# Side-chain preferences of a nanobody directed at NapD

The starting design is a nanobody (VHH) with no reliably predicted position on its target, the chaperone NapD from Paraburkholderia. All structures and binding changes described here come from computation rather than experimental observation.

Target sequence: MSVETRSATCEKVTSNEFHVAGVVIYAQSDRCESISQSLGMLPGAQVHVATPDGRMVVTLEGAHSLAIEEQLSAINALPGVHASALVYQHHENIESPE

Starting nanobody sequence: QLQLVESGGGLVQAGGSMRLSCAASGTGYIFGMGWHRQAPGKQRELVARIVSRSTYYDDSVKGRFTISRDNTKNTVYLQMNSLKVEDTAVYYCAAHALHLLPDGTELADYWGQGTQVTVSS

Computed backbone of the complex, before any changes:
Amino acid sequence: MSVETRSATCEKVTSNEFHVAGVVIYAQSDRCESISQSLGMLPGAQVHVATPDGRMVVTLEGAHSLAIEEQLSAINALPGVHASALVYQHHENIESPE
Amino acid sequence: QLQLVESGGGLVQAGGSMRLSCAASGTGYIFGMGWHRQAPGKQRELVARIVSRSTYYDDSVKGRFTISRDNTKNTVYLQMNSLKVEDTAVYYCAAHALHLLPDGTELADYWGQGTQVTVSS
């Protein structure tokens, strides 16, 4: 039995799912820098703006909606995050029958 | 607030090329930008959209049109090649933007005035 046949090197899989969420984080204002550093460690997350009063605009990117949900859960667990609001969501789907 | 100004439209022969530009000015964070078009007697339809690194194209323009964005200028471009008579329409730039106001946040859609593209046979 050849298990290496699952490498699928002969399959032309061009399935492209791309999910983006726009999030406003409401944070303790003196924690925005540490939150930004933590988000820099989170794949697919990017901080675009932070205001002096503790609001941050973040985008989350991932291959499926579950990835976005996991990133949101991680954000809500960060010290100094009081709330987050999903303000924008978009995905590009190509049906992937493989 | 945000204002979108399109440029680059005009008359072109079938098979030709044209590049549209849309410059955004004002305040706010732009999540995505795109192009819609409306031919006479038809509903406005999405042509192409760019959100972060993801692009979308209507099937009728795929392979012929390319959307790109210059984030340093808040400008989106639509390169249109191999133009056909059925590409004739008013092309509208659109943007989806978030504003951080002193007492709140506001998410809004913005539209340009439109630029005419006419493809002659």
């Amino acid at each position: 039995m050849s298990v290496e046949t699952r490498s699928a090197t002969c399959e032309k899989v061009t399935s492209n799912e791309f999910h983006v969420a726009g999030v406003v984080i409401y944070a303790q204002s003196d924690r925005c820098e540490s939150i930004s550093q933590s988000l820099g460690m989170l794949p697919g997350a990017q901080v675009h703006v932070a205001t002096p009063d503790g609001r941050m605009v973040v985008t989350l990117e991932g291959a499926h909606s579950l990835a976005i949900e996991e990133q949101l859960s991680a954000i809500n667990a960060l010290p100094g995050v009081h709330a987050s609001a999903l303000v924008y969501q978009h995905h590009e789907n190509i049906e992937s029958p493989e | 607030q945000l204002q979108l100004v399109e440029s680059g439209g005009g008359l072109v022969q079938a098979g030709g090329s044209m590049r549209l530009s849309c410059a955004a000015s004002g305040t706010g964070y732009i999540f995505g930008m795109g192009w819609h078009r409306q031919a006479p007697g038809k509903q406005r339809e999405l042509v192409a959209r760019i959100v972060s690194r993801s692009t979308y194209y209507d099937d009728s323009v795929k392979g012929r049109f390319t959307i790109s964005r210059d984030n340093t200028k808040n400008t989106v471009y639509l390169q249109m090649n191999s133009l056909k008579v059925e590409d004739t329409a008013v092309y509208y730039c659109a943007a989806h933007a978030l504003h951080l106001l002193p007492d709140g946040t506001e998410l809004a859609d913005y539209w340009g005035q439109g630029t005419q593209v006419t493809v002659s046979s």

Residues are numbered sequentially along each chain, not by an antibody scheme. Each variant is built from, and compared with, the best design so far, called the reference.

## 1. Ser54Tyr

Ser54, in the binder's CDR2 loop, has no assignable contacts in the starting design. With tyrosine in its place, predicted affinity increases greatly, and this variant becomes the reference. The nanobody now adopts a defined position, with Tyr54 against the target's Phe18 and Val20. The large ring probably covers a hydrophobic patch of strand that serine is too small to reach.

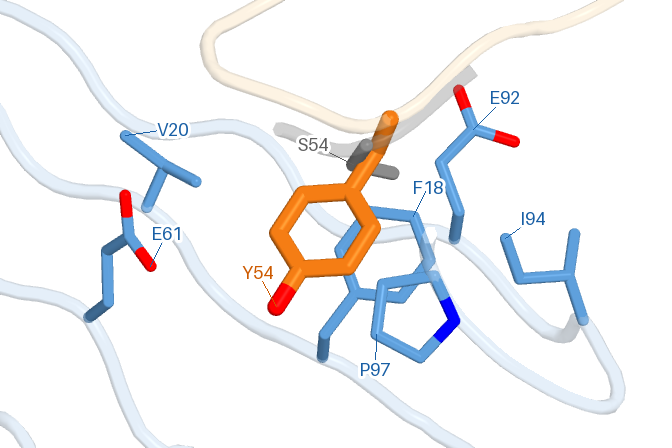
Ser54Tyr, with the old side chain in gray, the new one in orange, and target residues including Phe18 and Val20 in blue. Only one of the repeated predictions is pictured each time, with dashes for its possible hydrogen bonds; the description keeps to bonds found in a majority of the models.

## 2. Tyr54Arg

Arginine replaces the tyrosine lying against the target's Phe18 and Val20. Predicted affinity decreases sharply, so Tyr54 stays. No dependable arrangement of the complex emerges, suggesting that the interface, as it stands in this reference, relies on the aromatic contact.

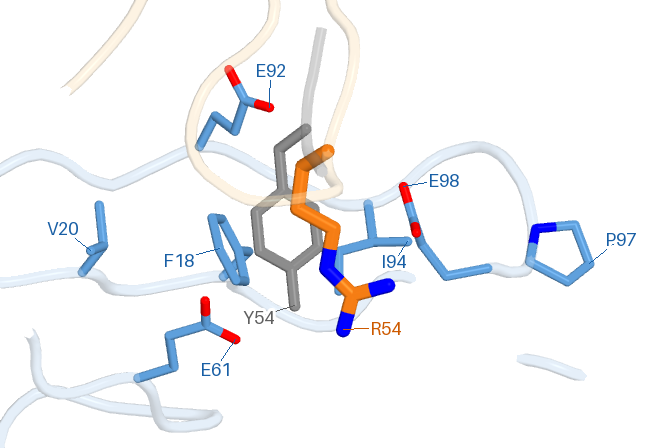
Tyr54Arg, shown with target residues including Phe18, Val20, Glu61 and Ile94.

## 3. Ser52Tyr and Leu107Arg

Ser52 in CDR2, hydrogen-bonded to the target's Glu61, becomes tyrosine, while Leu107 in CDR3, which grazes target Val87, becomes arginine. The pair is predicted to diminish binding and is dropped.

Tyr52 meets target His48, Arg107 hydrogen-bonds to the Val87 backbone, and the binder's Tyr54 gains a bond to Glu61. However, Phe31 in CDR1 loses its packing against target Gly22, Val57 and Thr59. That loss may outweigh the gains, though it cannot be assigned to either mutation.

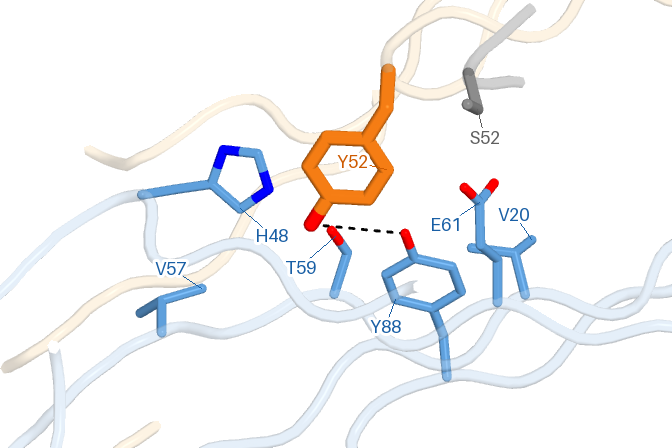
Ser52Tyr, shown with target residues including His48, Thr59 and Glu61.

## 4. Val51Thr

Val51 in CDR2 nestles against the target's Val20, Tyr88 and His90. Changing it to threonine is predicted to diminish binding severely, and valine is retained. The nanobody can no longer be placed with confidence. Since threonine essentially swaps a methyl group for a hydroxyl, the likely cost is burying a polar group in a largely nonpolar contact.

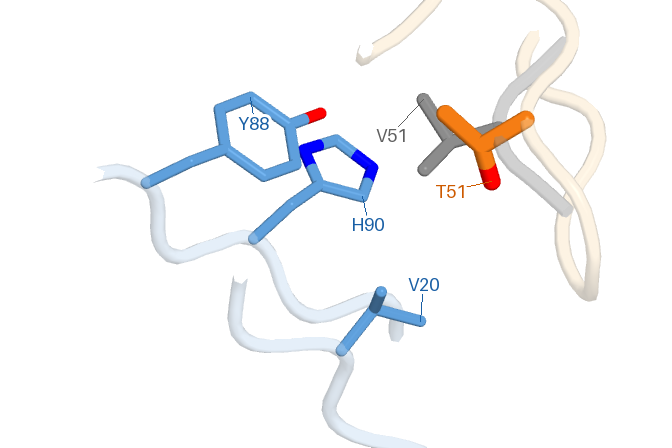
Val51Thr, laid onto the earlier design's pose beside target Val20, Tyr88 and His90.

## 5. Tyr29Gln and Leu101Gln

Glutamine replaces both Tyr29 in CDR1 and Leu101 in CDR3. The former hydrogen-bonds to target His48 and rests against His48 and Val57; the latter makes a backbone hydrogen bond to target Arg55. Predicted affinity decreases steeply, and neither mutation is kept.

The modelled complex loses its defined arrangement. Glutamine could in principle preserve a backbone bond, making the missing ring a plausible cause, but the two effects are not separated.

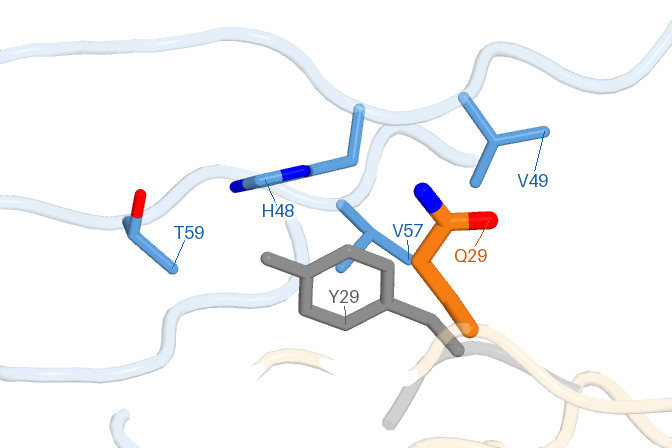
Tyr29Gln, shown with target His48, Val49, Val57 and Thr59.

## 6. Ser52Arg

Ser52, with its hydrogen bond to target Glu61, now becomes arginine. Predicted affinity is essentially unchanged, and the reference stands. Arg52 lies against Glu61, forms a salt bridge with it and hydrogen-bonds to target Gln46, while the binder's Lys62 pairs with target Glu95. The cost of desolvating and ordering long charged side chains may cancel these gains.

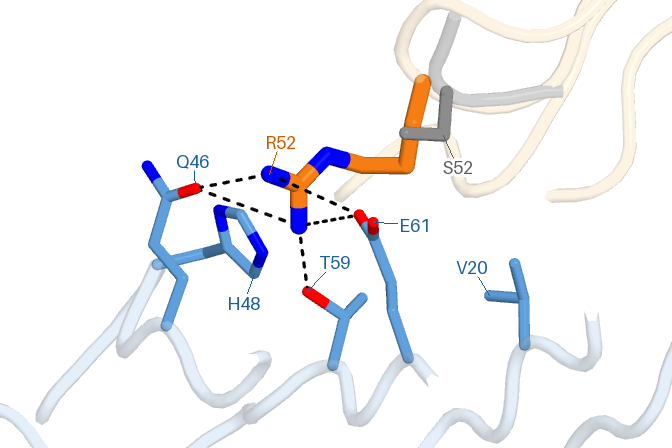
Ser52Arg, shown with target residues including Gln46 and Glu61.

## 7. Ser52Arg and Tyr56Arg

The same mutation opposite target Glu61 is combined with arginine in place of Tyr56, a CDR2 residue that only brushes target Glu92. Together they are predicted to boost binding, and both enter the reference.

Arg56 lies along Glu92 and forms a salt bridge with it. Arg52 bridges to Glu61, contacts target Val20 and hydrogen-bonds to Gln46 and Thr59, while the binder's Leu100 loses contact with target Val49 and Thr51. Because Ser52Arg alone is neutral, the gain probably comes from giving Glu92 a positive partner.

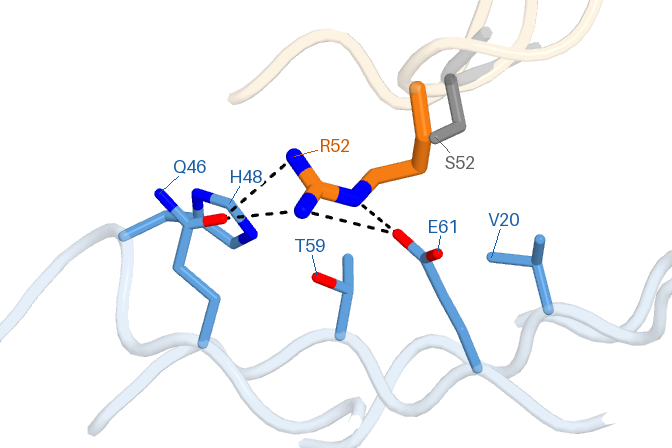
Ser52Arg within the double variant, with target residues including Val20, Gln46, Thr59 and Glu61.

## 8. Gly32Glu

Gly32 in CDR1 has no persistent contact with the target. When it becomes glutamate, predicted affinity increases, and the mutation is carried forward. Glu32 presses against target Tyr88 and hydrogen-bonds to it. A carboxylate is a good acceptor for a tyrosine hydroxyl, so the benefit plausibly comes from reaching a partner unavailable to glycine.

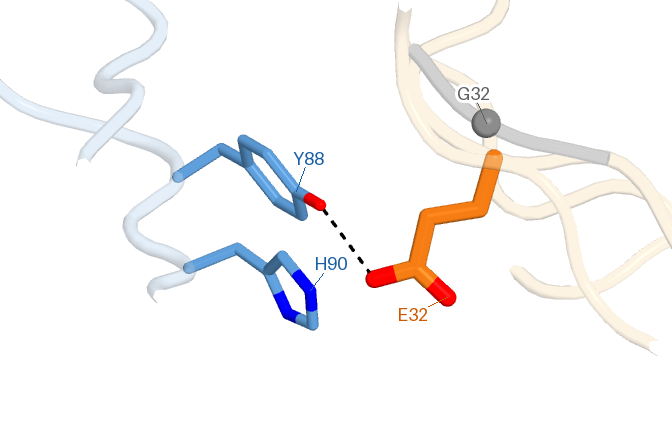
Gly32Glu, shown with target Tyr88 and His90.

## 9. Phe31Ile

Isoleucine replaces Phe31, whose ring lies across the target's Gly22, Thr59 and Tyr88. A large decrease in predicted affinity follows, so phenylalanine remains.

Ile31 reaches only Tyr88. The binder's Tyr29 trades packing against target His48 and Thr59 for Val49, and Glu32 loses its packing against Tyr88; new contacts from binder Val51 and Arg52 do not compensate. A flat ring probably fills the space above Gly22 in a way that a shorter, branched side chain cannot.

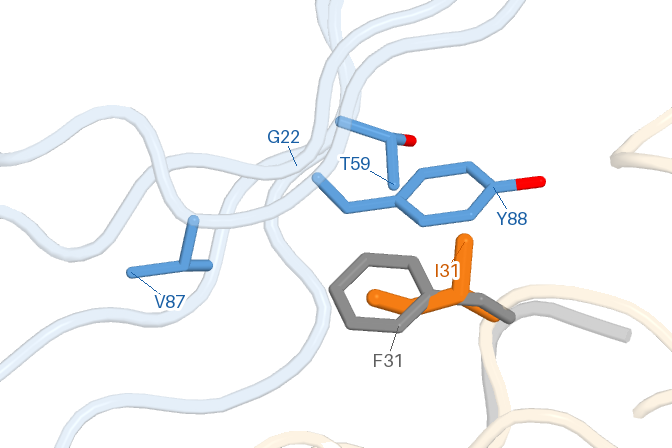
Phe31Ile, shown with target Gly22, Thr59, Val87 and Tyr88.

## 10. Pro102Glu

Pro102 in CDR3, in marginal contact with target Arg55, becomes glutamate. Predicted binding holds about level, and proline is kept. Glu102 only skims the target's Asp53 and Arg55, perhaps too loosely for its charge to matter.

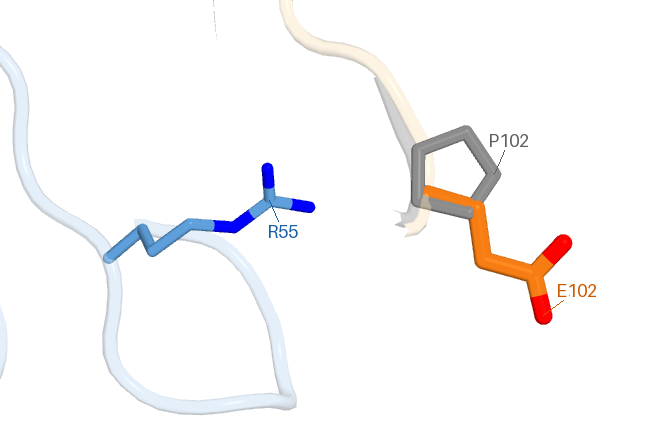
Pro102Glu, shown with target Arg55.

## 11. Tyr29Phe and His96Lys

Tyr29, which hydrogen-bonds to target His48 and covers His48, Val57 and Thr59, becomes phenylalanine. His96 in CDR3, resting on target Tyr88, becomes lysine. Predicted affinity increases, making this variant the reference.

Phe29 keeps the packing without the hydrogen bond, and Lys96 still meets Tyr88. In CDR2, Val51 gains contact with target Val20, and Arg52 shifts its packing from target Phe18 to Thr59 and Glu61. The hydroxyl at position 29 thus seems dispensable, but the contacts do not reveal which mutation brings the gain.

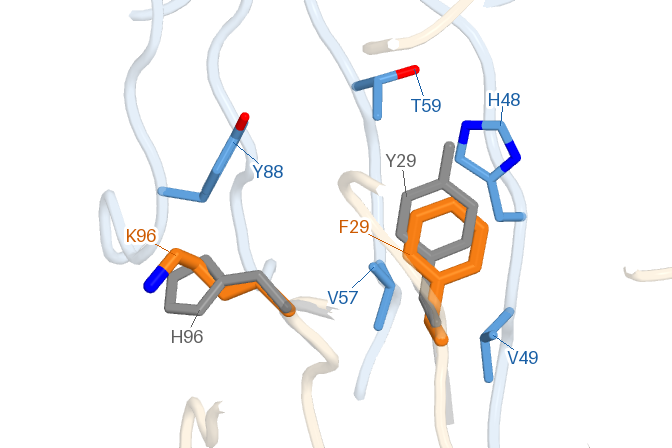
Tyr29Phe and His96Lys, shown with target residues including His48, Val57, Thr59 and Tyr88.

## 12. Phe29Asn and Thr105Leu

Asparagine replaces Phe29 over target His48, Val57 and Thr59, and leucine replaces Thr105, a CDR3 residue at the fringe of target Val24, Tyr26 and Val87. The combination is predicted to diminish binding greatly and is discarded. No reliable placement remains. As in variant 5, exchanging the ring at position 29 for an amide may remove important packing, although a second mutation again clouds the inference.

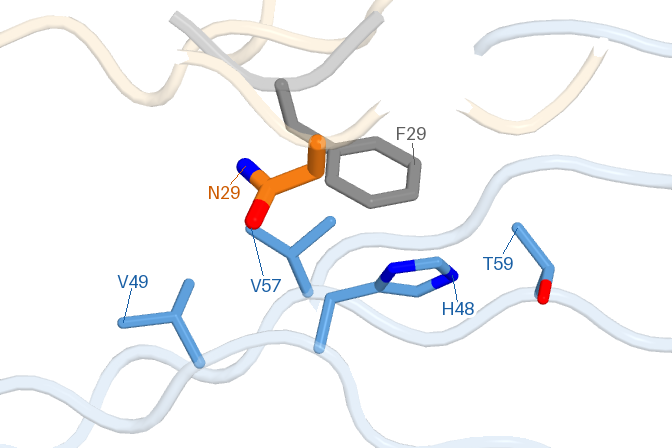
Phe29Asn, shown with target His48, Val49, Val57 and Thr59.

## 13. Lys96Tyr

Lys96, lying against target Tyr88, becomes tyrosine. Predicted affinity decreases, so lysine stays. Tyr96 still touches Tyr88, but binder Leu107 takes over the contact with target Val87 from Leu98, and Arg52 loses packing against target Thr59 and Glu61. The bulkier ring may disturb how the neighbouring loops sit.

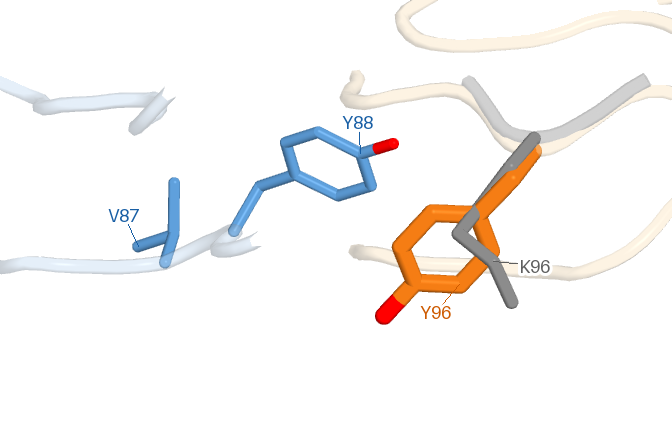
Lys96Tyr, shown with target Val87 and Tyr88.

## 14. Arg52Lys

Arg52 contacts the target's Val20, Thr59 and Glu61, with a hydrogen bond to Gln46 and a salt bridge to Glu61. Substituting lysine leaves predicted affinity much the same, and the reference keeps arginine. Lys52 reaches the same partners, now hydrogen-bonding to Thr59, so the two positive side chains appear interchangeable.

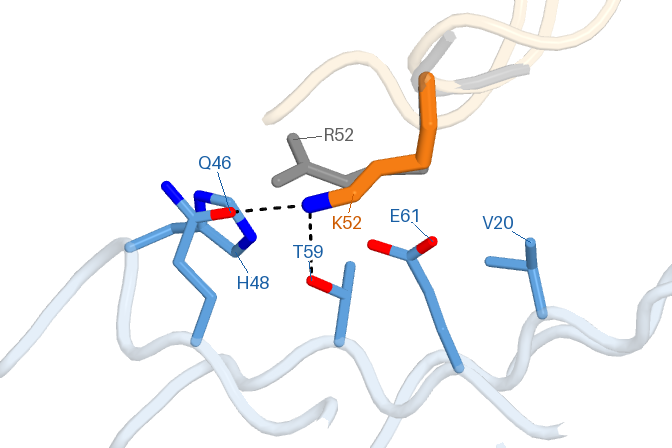
Arg52Lys, shown with target residues including Gln46, Thr59 and Glu61.

## 15. Arg52Ser

Arg52, with its network around target Val20, Gln46, Thr59 and Glu61, reverts to serine. There is no appreciable change in predicted binding, and the reference stands. Ser52 makes only a hydrogen bond to Glu61. Arginine's extra contacts apparently bring little net benefit, which supports Tyr56Arg as the source of the gain in variant 7.

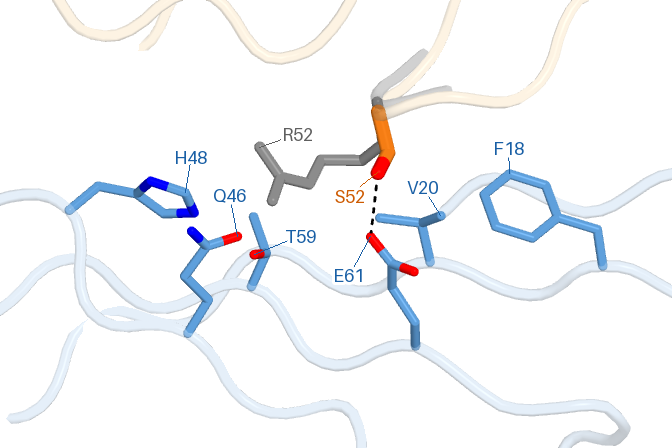
Arg52Ser, shown with target residues including Val20, Gln46, Thr59 and Glu61.

## 16. Arg52Lys and Tyr54Arg

Lysine again replaces Arg52 opposite target Glu61, while arginine replaces Tyr54, which now rests on target Phe18 and Ile94 and hydrogen-bonds to Glu61. Predicted affinity remains similar, and neither mutation is adopted.

Arg54 keeps the contacts with Phe18 and Ile94, and Lys52 retains the salt bridge while also reaching Phe18. Binder Lys62 pairs with target Glu95, but Arg56 loses its packing against target Glu92. The contrast with variant 2 suggests that context matters: the accumulated mutations, or Lys52 itself, may hold the loop where arginine's aliphatic stem can stand in for the ring.

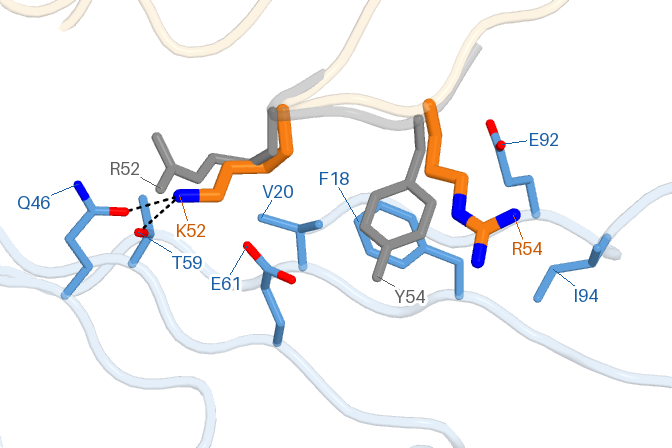
Arg52Lys and Tyr54Arg, shown with target residues including Phe18, Glu61 and Ile94.

## The resulting design and what NapD favors

Variant 11 is the best overall, with predicted affinity far above that of the start. It carries Tyr29Phe, Gly32Glu, Ser52Arg, Ser54Tyr, Tyr56Arg and His96Lys, and is confidently modelled across the target's strands.

Final nanobody sequence: QLQLVESGGGLVQAGGSMRLSCAASGTGFIFEMGWHRQAPGKQRELVARIVRRYTRYDDSVKGRFTISRDNTKNTVYLQMNSLKVEDTAVYYCAAKALHLLPDGTELADYWGQGTQVTVSS

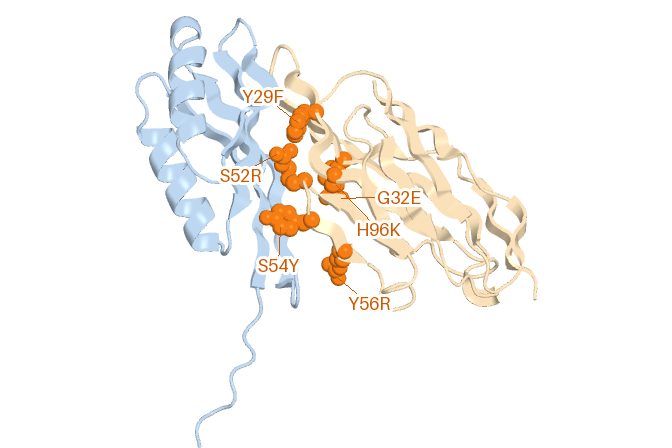
The final complex, with NapD in pale blue, the nanobody in pale orange and side chains that differ from the start as orange spheres.

The predictions favor a binder that covers these strands with nonpolar side chains. The clearest cases are phenylalanine at position 31, over target Gly22, Thr59, Val87 and Tyr88, and valine at 51, against target Val20, Tyr88 and His90. Position 54 benefits from a large side chain reaching target Phe18, with tyrosine the more dependable choice. A ring at 29, over target His48 and Val57, also appears preferred, although that evidence comes from paired mutations. In CDR3, Leu98 and Leu100 add packing around target Val57, and the backbone bonds to target Arg55, but these contacts are not tested in isolation.

Around this core, the predictions reward matched polar partners: glutamate at 32 for target Tyr88 and arginine at 56 for target Glu92. Lysine suits position 96 better than tyrosine. Position 52 accepts serine, arginine or lysine, and 102 accepts proline or glutamate.

The changes to avoid are a polar group at 51, a branched replacement for the ring at 31, tyrosine at 96 and, probably, an amide at 29. Additional hydrogen bonds and salt bridges do not by themselves ensure higher predicted affinity, particularly when the central packing is lost.